Study Questions: A Three-Helix Minibinder Against a CARD Domain

A tryptophan on the surface of a small helical protein is the most distinctive feature of this binding site: a broad, flat, aromatic side chain with charged residues of both signs around it. The target is a CARD domain-containing protein from Carangaria, a group of fishes, and the sequence shown may be one domain of it. CARD domains are compact helical modules that typically act by pairing with other CARDs. The structures and binding effects described here are all computed, not measured; they are plausible, but they remain predictions.

Target sequence: MTEEKLKSVRTQFVSRVSEPVLQKLLDKLLECGVITDDEMDLSGTAKRAAKARVVIDTVRRKGSEASSALISALCEEDQWLSTELNLT
Starting binder sequence: SDEEDEIADDLRDAGYALRQGTGSIAALERALRRARRYARRHRVSEDHREAIRVQEAVLERARRQ

This is the structural model for those sequences.
């Protein structure tokens, strides 16, 4: 299941994702309706690692479609990282 | 600390820029030297050490082209 895959790579995602990628992921998730304006606003004040935790945990909690949307967005925005995490 | 976090974030950003073709090997090398120098002089988190290790791998791959 996609949310289980994200759980397995959570520590690596949080430690490795860069701020510019994280911002692009948030923008894409908002655009496609996976996260709400309130969730986006809360992320805006967090440091990089905390923001990354909110992103990955939010999509995992919301289910497989949300989790797949994050994976697709990451593949688009940082192909190297998606490959390193075995998400391709 | 704020300085430790800034150094690790700058290092991640330099590695990302190199992978995207908007940065340079030289810029990543400078960021790594800064991060390593900080780690020699201070106790650093696992996050800082992992940033160094990961971006060293990025640099190594870039040099083999």
């Amino acid at each position: 299941m996609t949310e289980e895959k994200l759980k397995s790579v959570r520590t690596q995602f949080v430690s490795r994702v860069s701020e510019p990628v994280l911002q692009k992921l948030l923008d894409k998730l908002l655009e496609c309706g996976v996260i709400t304006d309130d969730e986006m606003d809360l992320s805006g004040t967090a440091k990089r690692a905390a923001k990354a935790r909110v992103v990955i945990d939010t999509v995992r909690r919301k289910g497989s479609e949300a989790s797949s949307a994050l994976i697709s967005a990451l593949c688009e925005e940082d192909q190297w990282l998606s490959t390193e995490l075995n998400l391709t | 600390s704020d300085e430790e976090d800034e150094i690790a974030d700058d290092l991640r950003d330099a590695g990302y820029a190199l992978r995207q073709g908007t940065g340079s090997i030289a810029a990543l090398e400078r960021a790594l030297r800064r991060a390593r120098r900080y780690a020699r002089r201070h106790r650093v988190s696992e996050d800082h050490r992992e940033a160094i290790r990961v971006q060293e791998a990025v640099l190594e791959r870039a040099r083999r082209q």

The tryptophan is the target's Trp80. Near it lie the acidic residues Glu77, Asp78 and Glu84. Elsewhere the site is basic, with Arg16, Lys24, Lys47 and Arg48, and Pro20 and Val21 add a small greasy patch. The binder is a 65-residue bundle of three helices, and helices 1 and 3 face the target. The starting design is the first current lead. Each variant below is made from the current lead and takes its place only if predicted affinity rises.

Q: In helix 1 of the binder, the replacement is Arg19 to Gln. What happens to predicted affinity?

A: It is far lower, so the current lead stays. Arg19 forms a salt bridge with the target's Asp78 and lies against Trp80. The model cannot place Gln19 reliably, so its new contacts are unknown. A likely reason for the drop is that Gln is polar but uncharged, and cannot pair with Asp78 as Arg does.

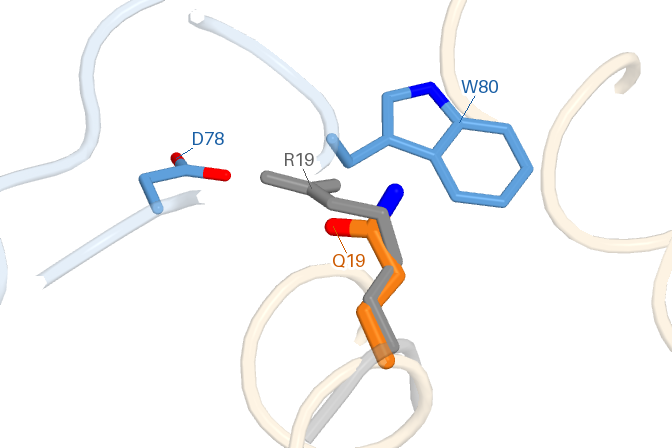
Arg19 to Gln, shown with the target's Asp78 and Trp80; the old side chain is gray, the new one orange and the target's residues blue. The close-ups each come from a single predicted structure, whose polar contacts are dashed; the text counts only contacts that most of the models share.

Q: In helix 3, the replacement is Val54 to Gln. Is the variant predicted to bind more or less tightly?

A: Less tightly: predicted affinity is lower, and Val54 is retained. Val54 packs against the target's Arg16 and Trp80. The position of Gln54 is uncertain in the model. Swapping a greasy side chain for a polar one probably suits the face of Trp80 less well.

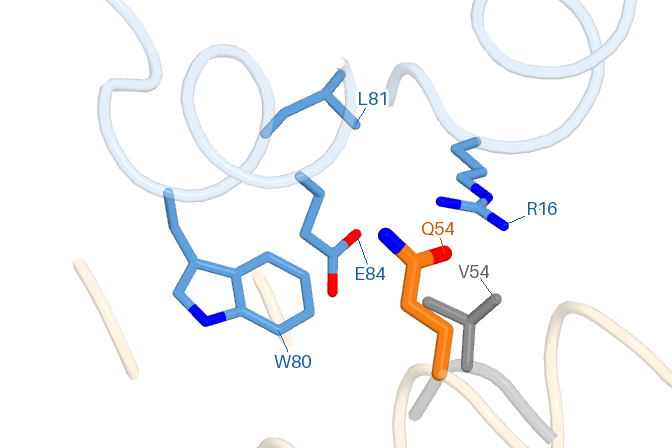
Val54 to Gln, shown with the target's Arg16, Trp80, Leu81 and Glu84.

Q: Also in helix 3, the replacement is Asp47 to His. How does it fare?

A: Predicted affinity is lower, and the current lead is unchanged. Asp47 makes a salt bridge with the target's Arg48, whereas His47 does no more than graze Ser15. The loss of a negative charge facing a basic residue is the probable cause.

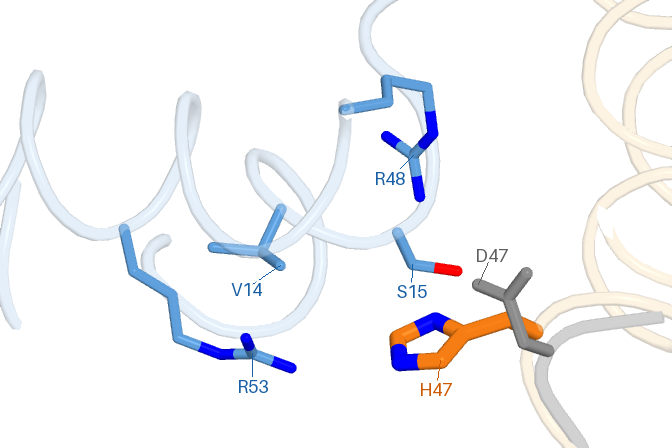
Asp47 to His, shown with the target's Val14, Ser15, Arg48 and Arg53.

Q: Two replacements come together here: Arg19 to Glu in helix 1 and Glu50 to Arg in helix 3. What does reversing both charges do?

A: The result is a far lower predicted affinity, and neither replacement is kept. Arg19 pairs with the target's Asp78 and covers Trp80; Glu50 hydrogen-bonds to Ser15 and pairs with Arg16. Neither new side chain has a dependable modelled position. Each would bring like charges together, which may explain the drop, but this variant cannot divide the blame between them.

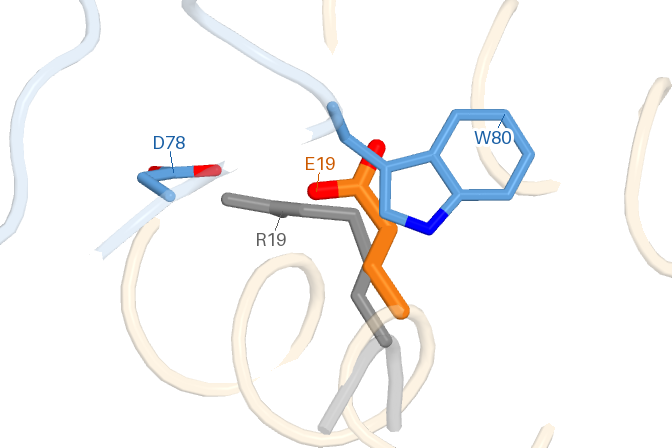
Arg19 to Glu, shown with the target's Asp78 and Trp80.

Q: The replacement is now Arg19 to Tyr, alone. Can an aromatic ring serve here?

A: Not according to the prediction: affinity is again far lower, and Arg19 remains. Arg19 holds both Asp78 and Trp80 on the target, while the placement of Tyr19 is unclear. Tyr is large and could in principle suit Trp80, but it has no positive charge. Gln and Glu lack one too, so charge is the simplest shared explanation.

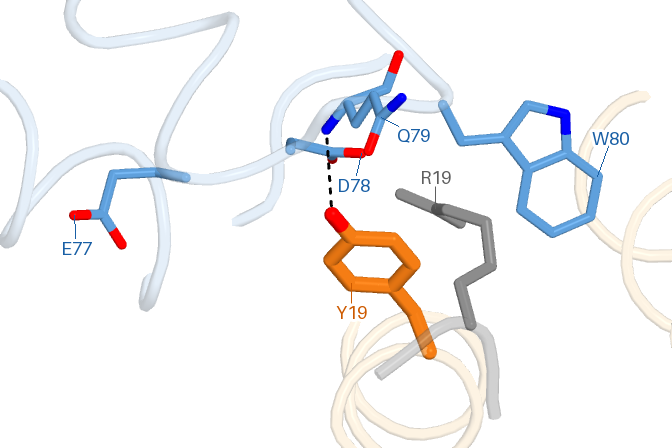
Arg19 to Tyr, shown with the target's Glu77, Asp78, Gln79 and Trp80.

Q: In helix 1, the replacement is Ala17 to Tyr. Does the much larger side chain help or hurt?

A: It helps: predicted affinity is higher, and Tyr17 is carried forward in a new current lead. Ala17 has no lasting contact with the target, whereas Tyr17 packs against Pro20. Aromatic rings and proline generally go well together, so the added contact plausibly accounts for the gain.

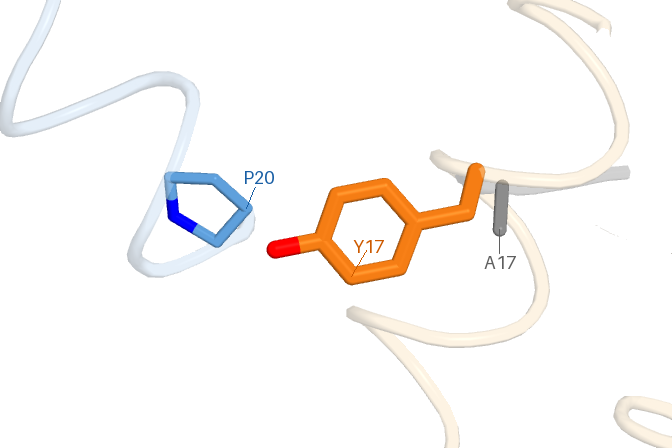
Ala17 to Tyr, shown with the target's Pro20.

Q: At the neighboring position in helix 1, the replacement is Tyr16 to Ile. What is the effect?

A: Predicted affinity falls a long way, and Tyr16 is kept. Tyr16 packs against the target's Pro20, Val21 and Asp78; for Ile16 the model offers no trustworthy position. Ile is greasy but smaller and has no ring, so it probably covers this patch less fully.

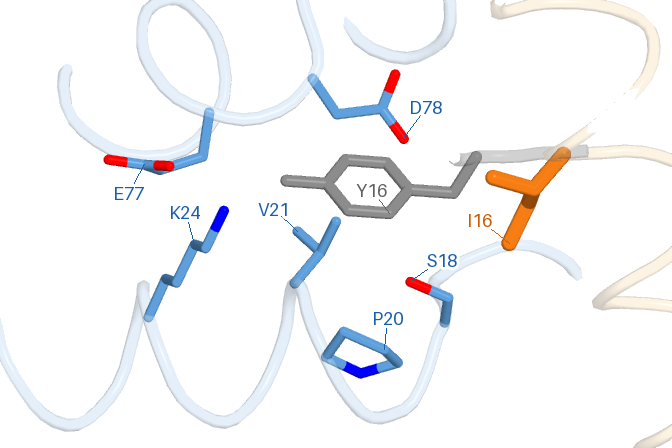
Tyr16 to Ile, shown with the target's Ser18, Pro20, Val21, Lys24, Glu77 and Asp78.

Q: In helix 3, the replacement is Glu50 to Asp, which keeps the charge but shortens the side chain. Which way does the prediction move?

A: Upward. Predicted affinity is higher, and Asp50 joins the current lead. Glu50 has a hydrogen bond to the target's Ser15 and a salt bridge with Arg16; Asp50 shows only the salt bridge. The contact list therefore does not explain the gain, though it does show that the shorter acid still reaches Arg16.

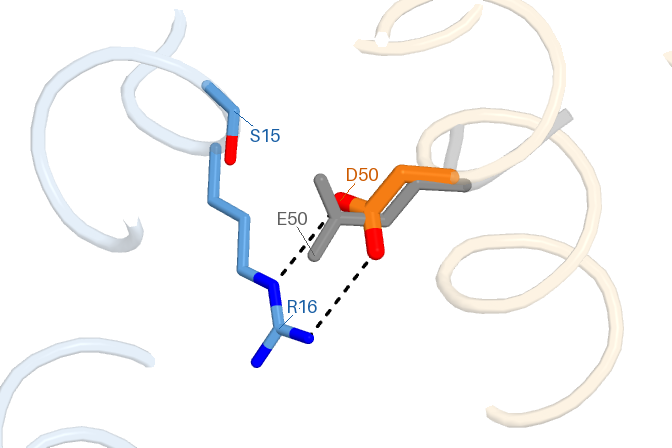
Glu50 to Asp, shown with the target's Ser15 and Arg16.

Q: At the same position, the replacement is Asp50 to Lys. What does a positive charge do there?

A: It is predicted to weaken binding greatly, and Asp50 stays. The salt bridge between Asp50 and the target's Arg16 has no counterpart, since Lys50 cannot be placed with confidence. Repulsion between Lys and Arg is a reasonable inference.

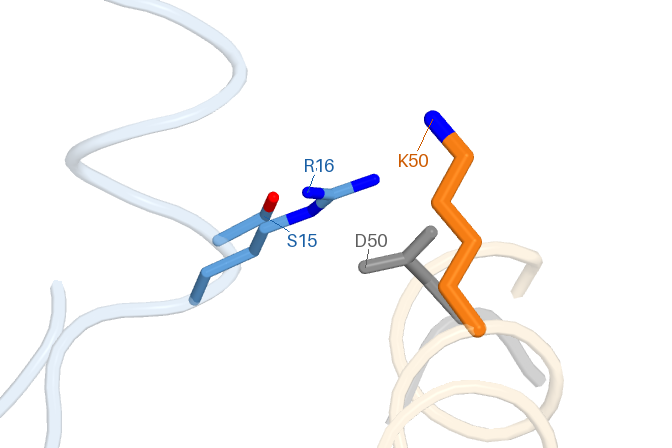
Asp50 to Lys, shown with the target's Ser15 and Arg16.

Q: In helix 1, the replacement is Asp9 to Asn, nearly the same shape without the charge. Does it matter?

A: Hardly at all: predicted affinity is about the same, and Asp9 is retained. Asp9 packs against the target's Arg48 and forms a salt bridge with it. Asn9 still packs there and makes a hydrogen bond instead, while the binder's Asp50 gains one to Ser15. These contacts may offset the lost charge pairing.

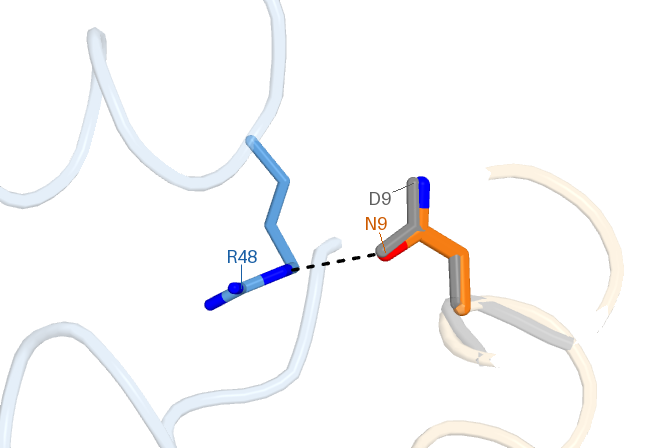
Asp9 to Asn, shown with the target's Arg48.

Q: In helix 3, the replacement is Asp50 to His. Can a different polar side chain take over?

A: Predicted affinity is far lower, so the current lead keeps Asp50. His50 is not short of contacts: it hydrogen-bonds to the target's Arg16 and Glu84 and packs on Arg16, and the binder's Ala57 now touches Trp80. But the salt bridge to Arg16 is gone, Arg12 no longer packs on Ser18 and Arg48, and Tyr16 loses Asp78. Losing the full negative charge beside Arg16 probably contributes.

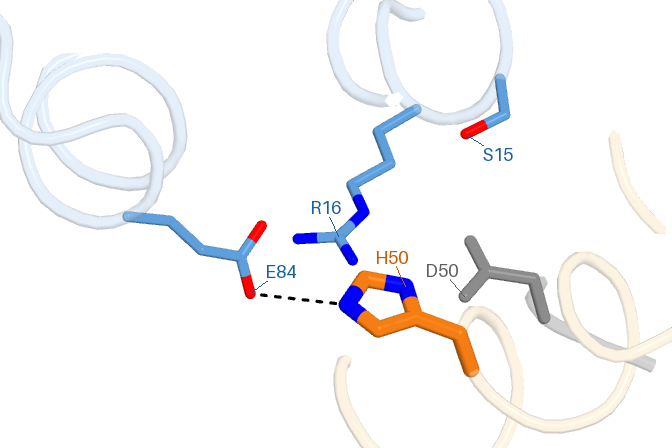
Asp50 to His, shown with the target's Ser15, Arg16 and Glu84.

Q: Two replacements in helix 3 come together: His48 to Tyr and Ala57 to Arg. What is their joint effect?

A: Predicted affinity is higher, and both are carried forward. Neither His48 nor Tyr48 has a steady contact with the target. Ala57 has none either, but Arg57 forms a salt bridge with Glu84, despite sitting near the like-charged Arg16. The binder's Asp5 also gains a salt bridge with Lys47. Arg57 offers the more visible reason, yet the pair is not separated, so the credit stays shared.

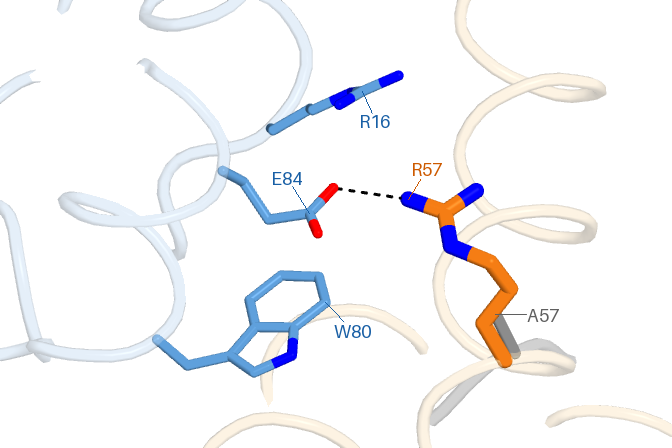
Ala57 to Arg, shown with the target's Arg16, Trp80 and Glu84.

Q: In helix 1, the replacement is Arg12 to Gln. How much does this position matter?

A: A great deal, by this prediction: affinity is far lower, and Arg12 remains. Arg12 hydrogen-bonds to the backbone of the target's Ser15 and packs on Ser18 and Arg48, even though Arg48 carries the same charge. Gln12 keeps the hydrogen bond but packs on Arg16 instead. Nearby, Asp5 loses its salt bridge with Lys47 and Asp13 its packing on Pro20. The smaller Gln probably fills the space less well.

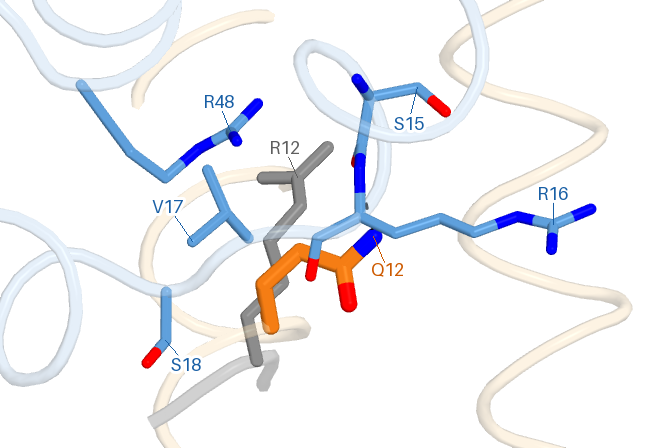
Arg12 to Gln, shown with the target's Ser15, Arg16, Val17, Ser18 and Arg48.

Q: Still in helix 1, the replacement is Tyr16 to Gln. Does a polar side chain suffice?

A: No; predicted affinity drops sharply, and Tyr16 stays in the current lead. Tyr16 packs on the target's Pro20, Val21 and Asp78. Gln16 keeps Val21 and picks up Ser18, but loses the other two. Like Ile, Gln has no aromatic ring, which may be what this patch misses.

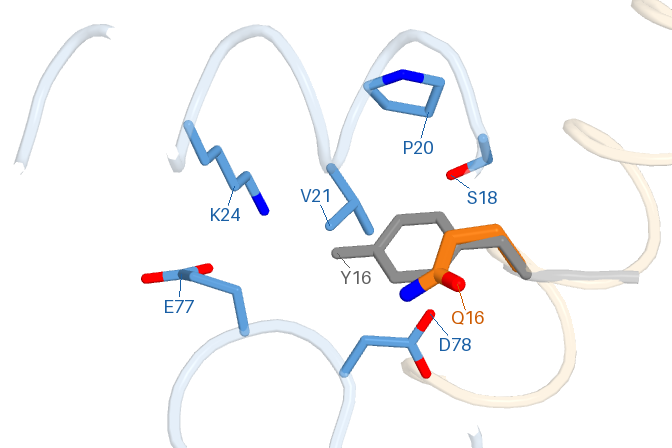
Tyr16 to Gln, shown with the target's Ser18, Pro20, Val21, Lys24, Glu77 and Asp78.

Q: The replacement is Arg12 to Phe. Does bulk without polarity work at this position?

A: Predicted affinity is far lower here as well, and the current lead does not change. Arg12 combines packing on the target's Ser18 and Arg48 with a hydrogen bond to the backbone of Ser15. Phe12 has no settled place in the model. Its side chain cannot hydrogen-bond in that way, a likely part of the loss.

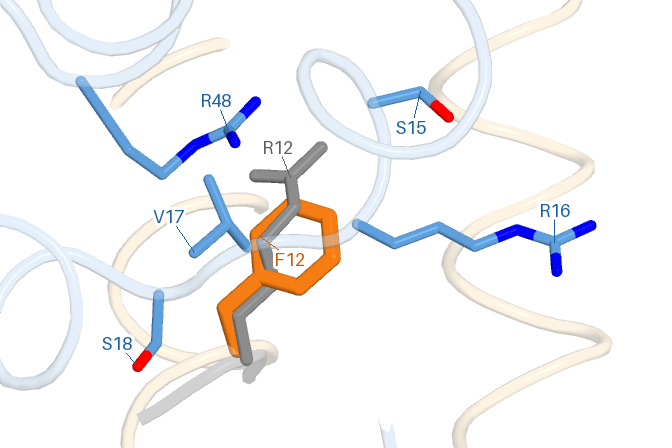
Arg12 to Phe, shown with the target's Ser15, Arg16, Val17, Ser18 and Arg48.

Q: In helix 1, the replacement is Ala8 to Gly, the removal of one small side chain. What follows?

A: Predicted affinity is higher, and Gly8 is carried forward. Neither residue has a steady contact with the target. The only listed change is at the binder's Asp47, which trades a hydrogen bond to Ser15 for packing against it. That does not explain the gain.

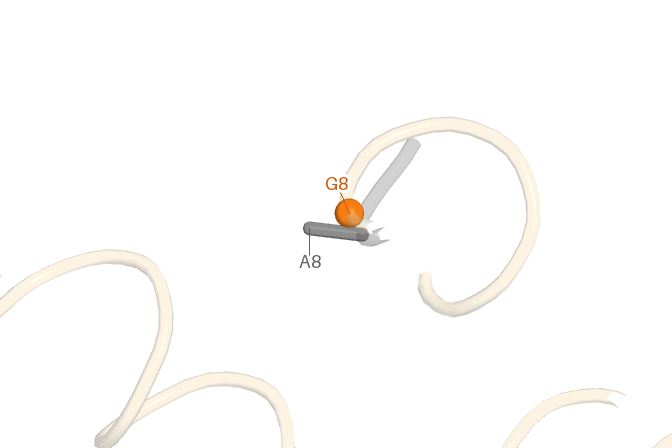
Ala8 to Gly, with no target residue close enough to be drawn.

Q: Two replacements come together: Tyr16 to Phe in helix 1 and Asp50 to Arg in helix 3. What is the outcome?

A: Far lower predicted affinity; both are dropped. Phe16 keeps the packing of Tyr16 on the target's Pro20, Val21 and Asp78. Arg50 keeps the hydrogen bond to Ser15 but not the salt bridge with Arg16, and Asp47 gains a hydrogen bond to Ser15. Like charges at Arg50 and Arg16 are the likelier cause, though Phe16 is not judged on its own.

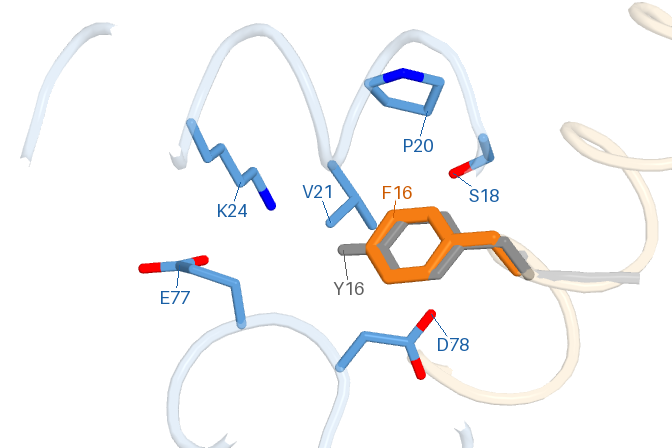
Tyr16 to Phe, shown with the target's Ser18, Pro20, Val21, Lys24, Glu77 and Asp78.

Q: Two more replacements are paired: Arg12 to Tyr in helix 1 and Arg34 to Val in helix 2. How do they fare?

A: Predicted affinity is far lower, and the current lead stands. Arg12 has its hydrogen bond and packing at the target's Ser15, Ser18 and Arg48, while Arg34 has no steady target contact. Neither new side chain is modelled dependably. The loss of Arg12 is the likelier cause, given its contacts, but the two effects are not separated.

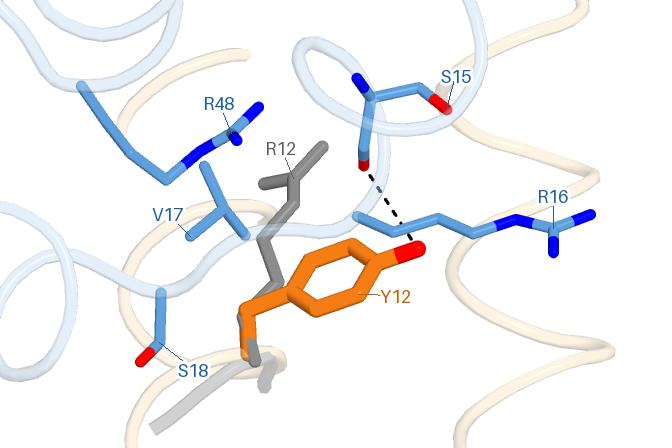
Arg12 to Tyr, shown with the target's Ser15, Arg16, Val17, Ser18 and Arg48.

The best design overall is therefore the lead that carries Gly8, Tyr17, Tyr48, Asp50 and Arg57. Its predicted affinity is far higher than that of the starting design, and its interface is modelled with confidence.

Final binder sequence: SDEEDEIGDDLRDAGYYLRQGTGSIAALERALRRARRYARRHRVSEDYRDAIRVQERVLERARRQ

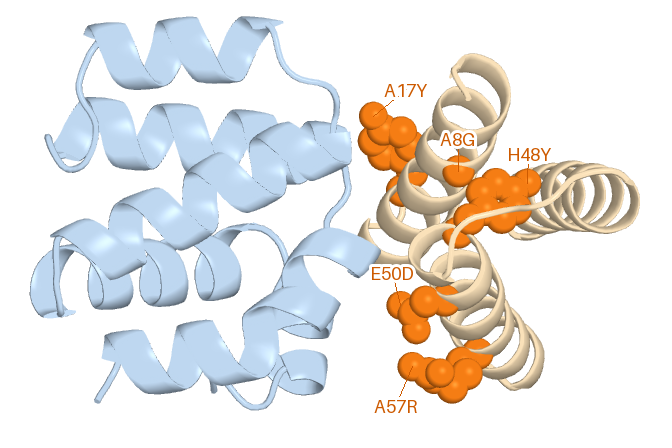
The whole final complex, with the target pale blue, the binder pale orange and the side chains that differ from the start as orange spheres.

What does this target want from a binder? The predictions favor matching its charges first. Position 19 calls for Arg, facing the target's Asp78 and Trp80; neutral Gln and Tyr both do far worse. Position 50 calls for an acid facing Arg16, with Asp preferred to Glu; Lys and His are poor there, and Arg fares badly in both pairings that include it. Asp47 is favored over His, while at position 9 Asp and Asn are about equal near Arg48. Arg12 is favored over Gln and Phe, and probably over Tyr, for its combined packing and hydrogen bond. Around Pro20 and Val21, aromatic side chains suit best: Tyr at 16 rather than Ile or Gln, and Tyr at 17 rather than Ala. Phe at 16 remains unsettled. Val54 is preferred to Gln against Trp80. Arg57 may help through Glu84, but it is only seen together with Tyr48, and the benefit of Gly8 has no explanation in the contacts. Above all, avoid positive charge beside Arg16 at position 50, and avoid giving up the positive charge that faces Asp78.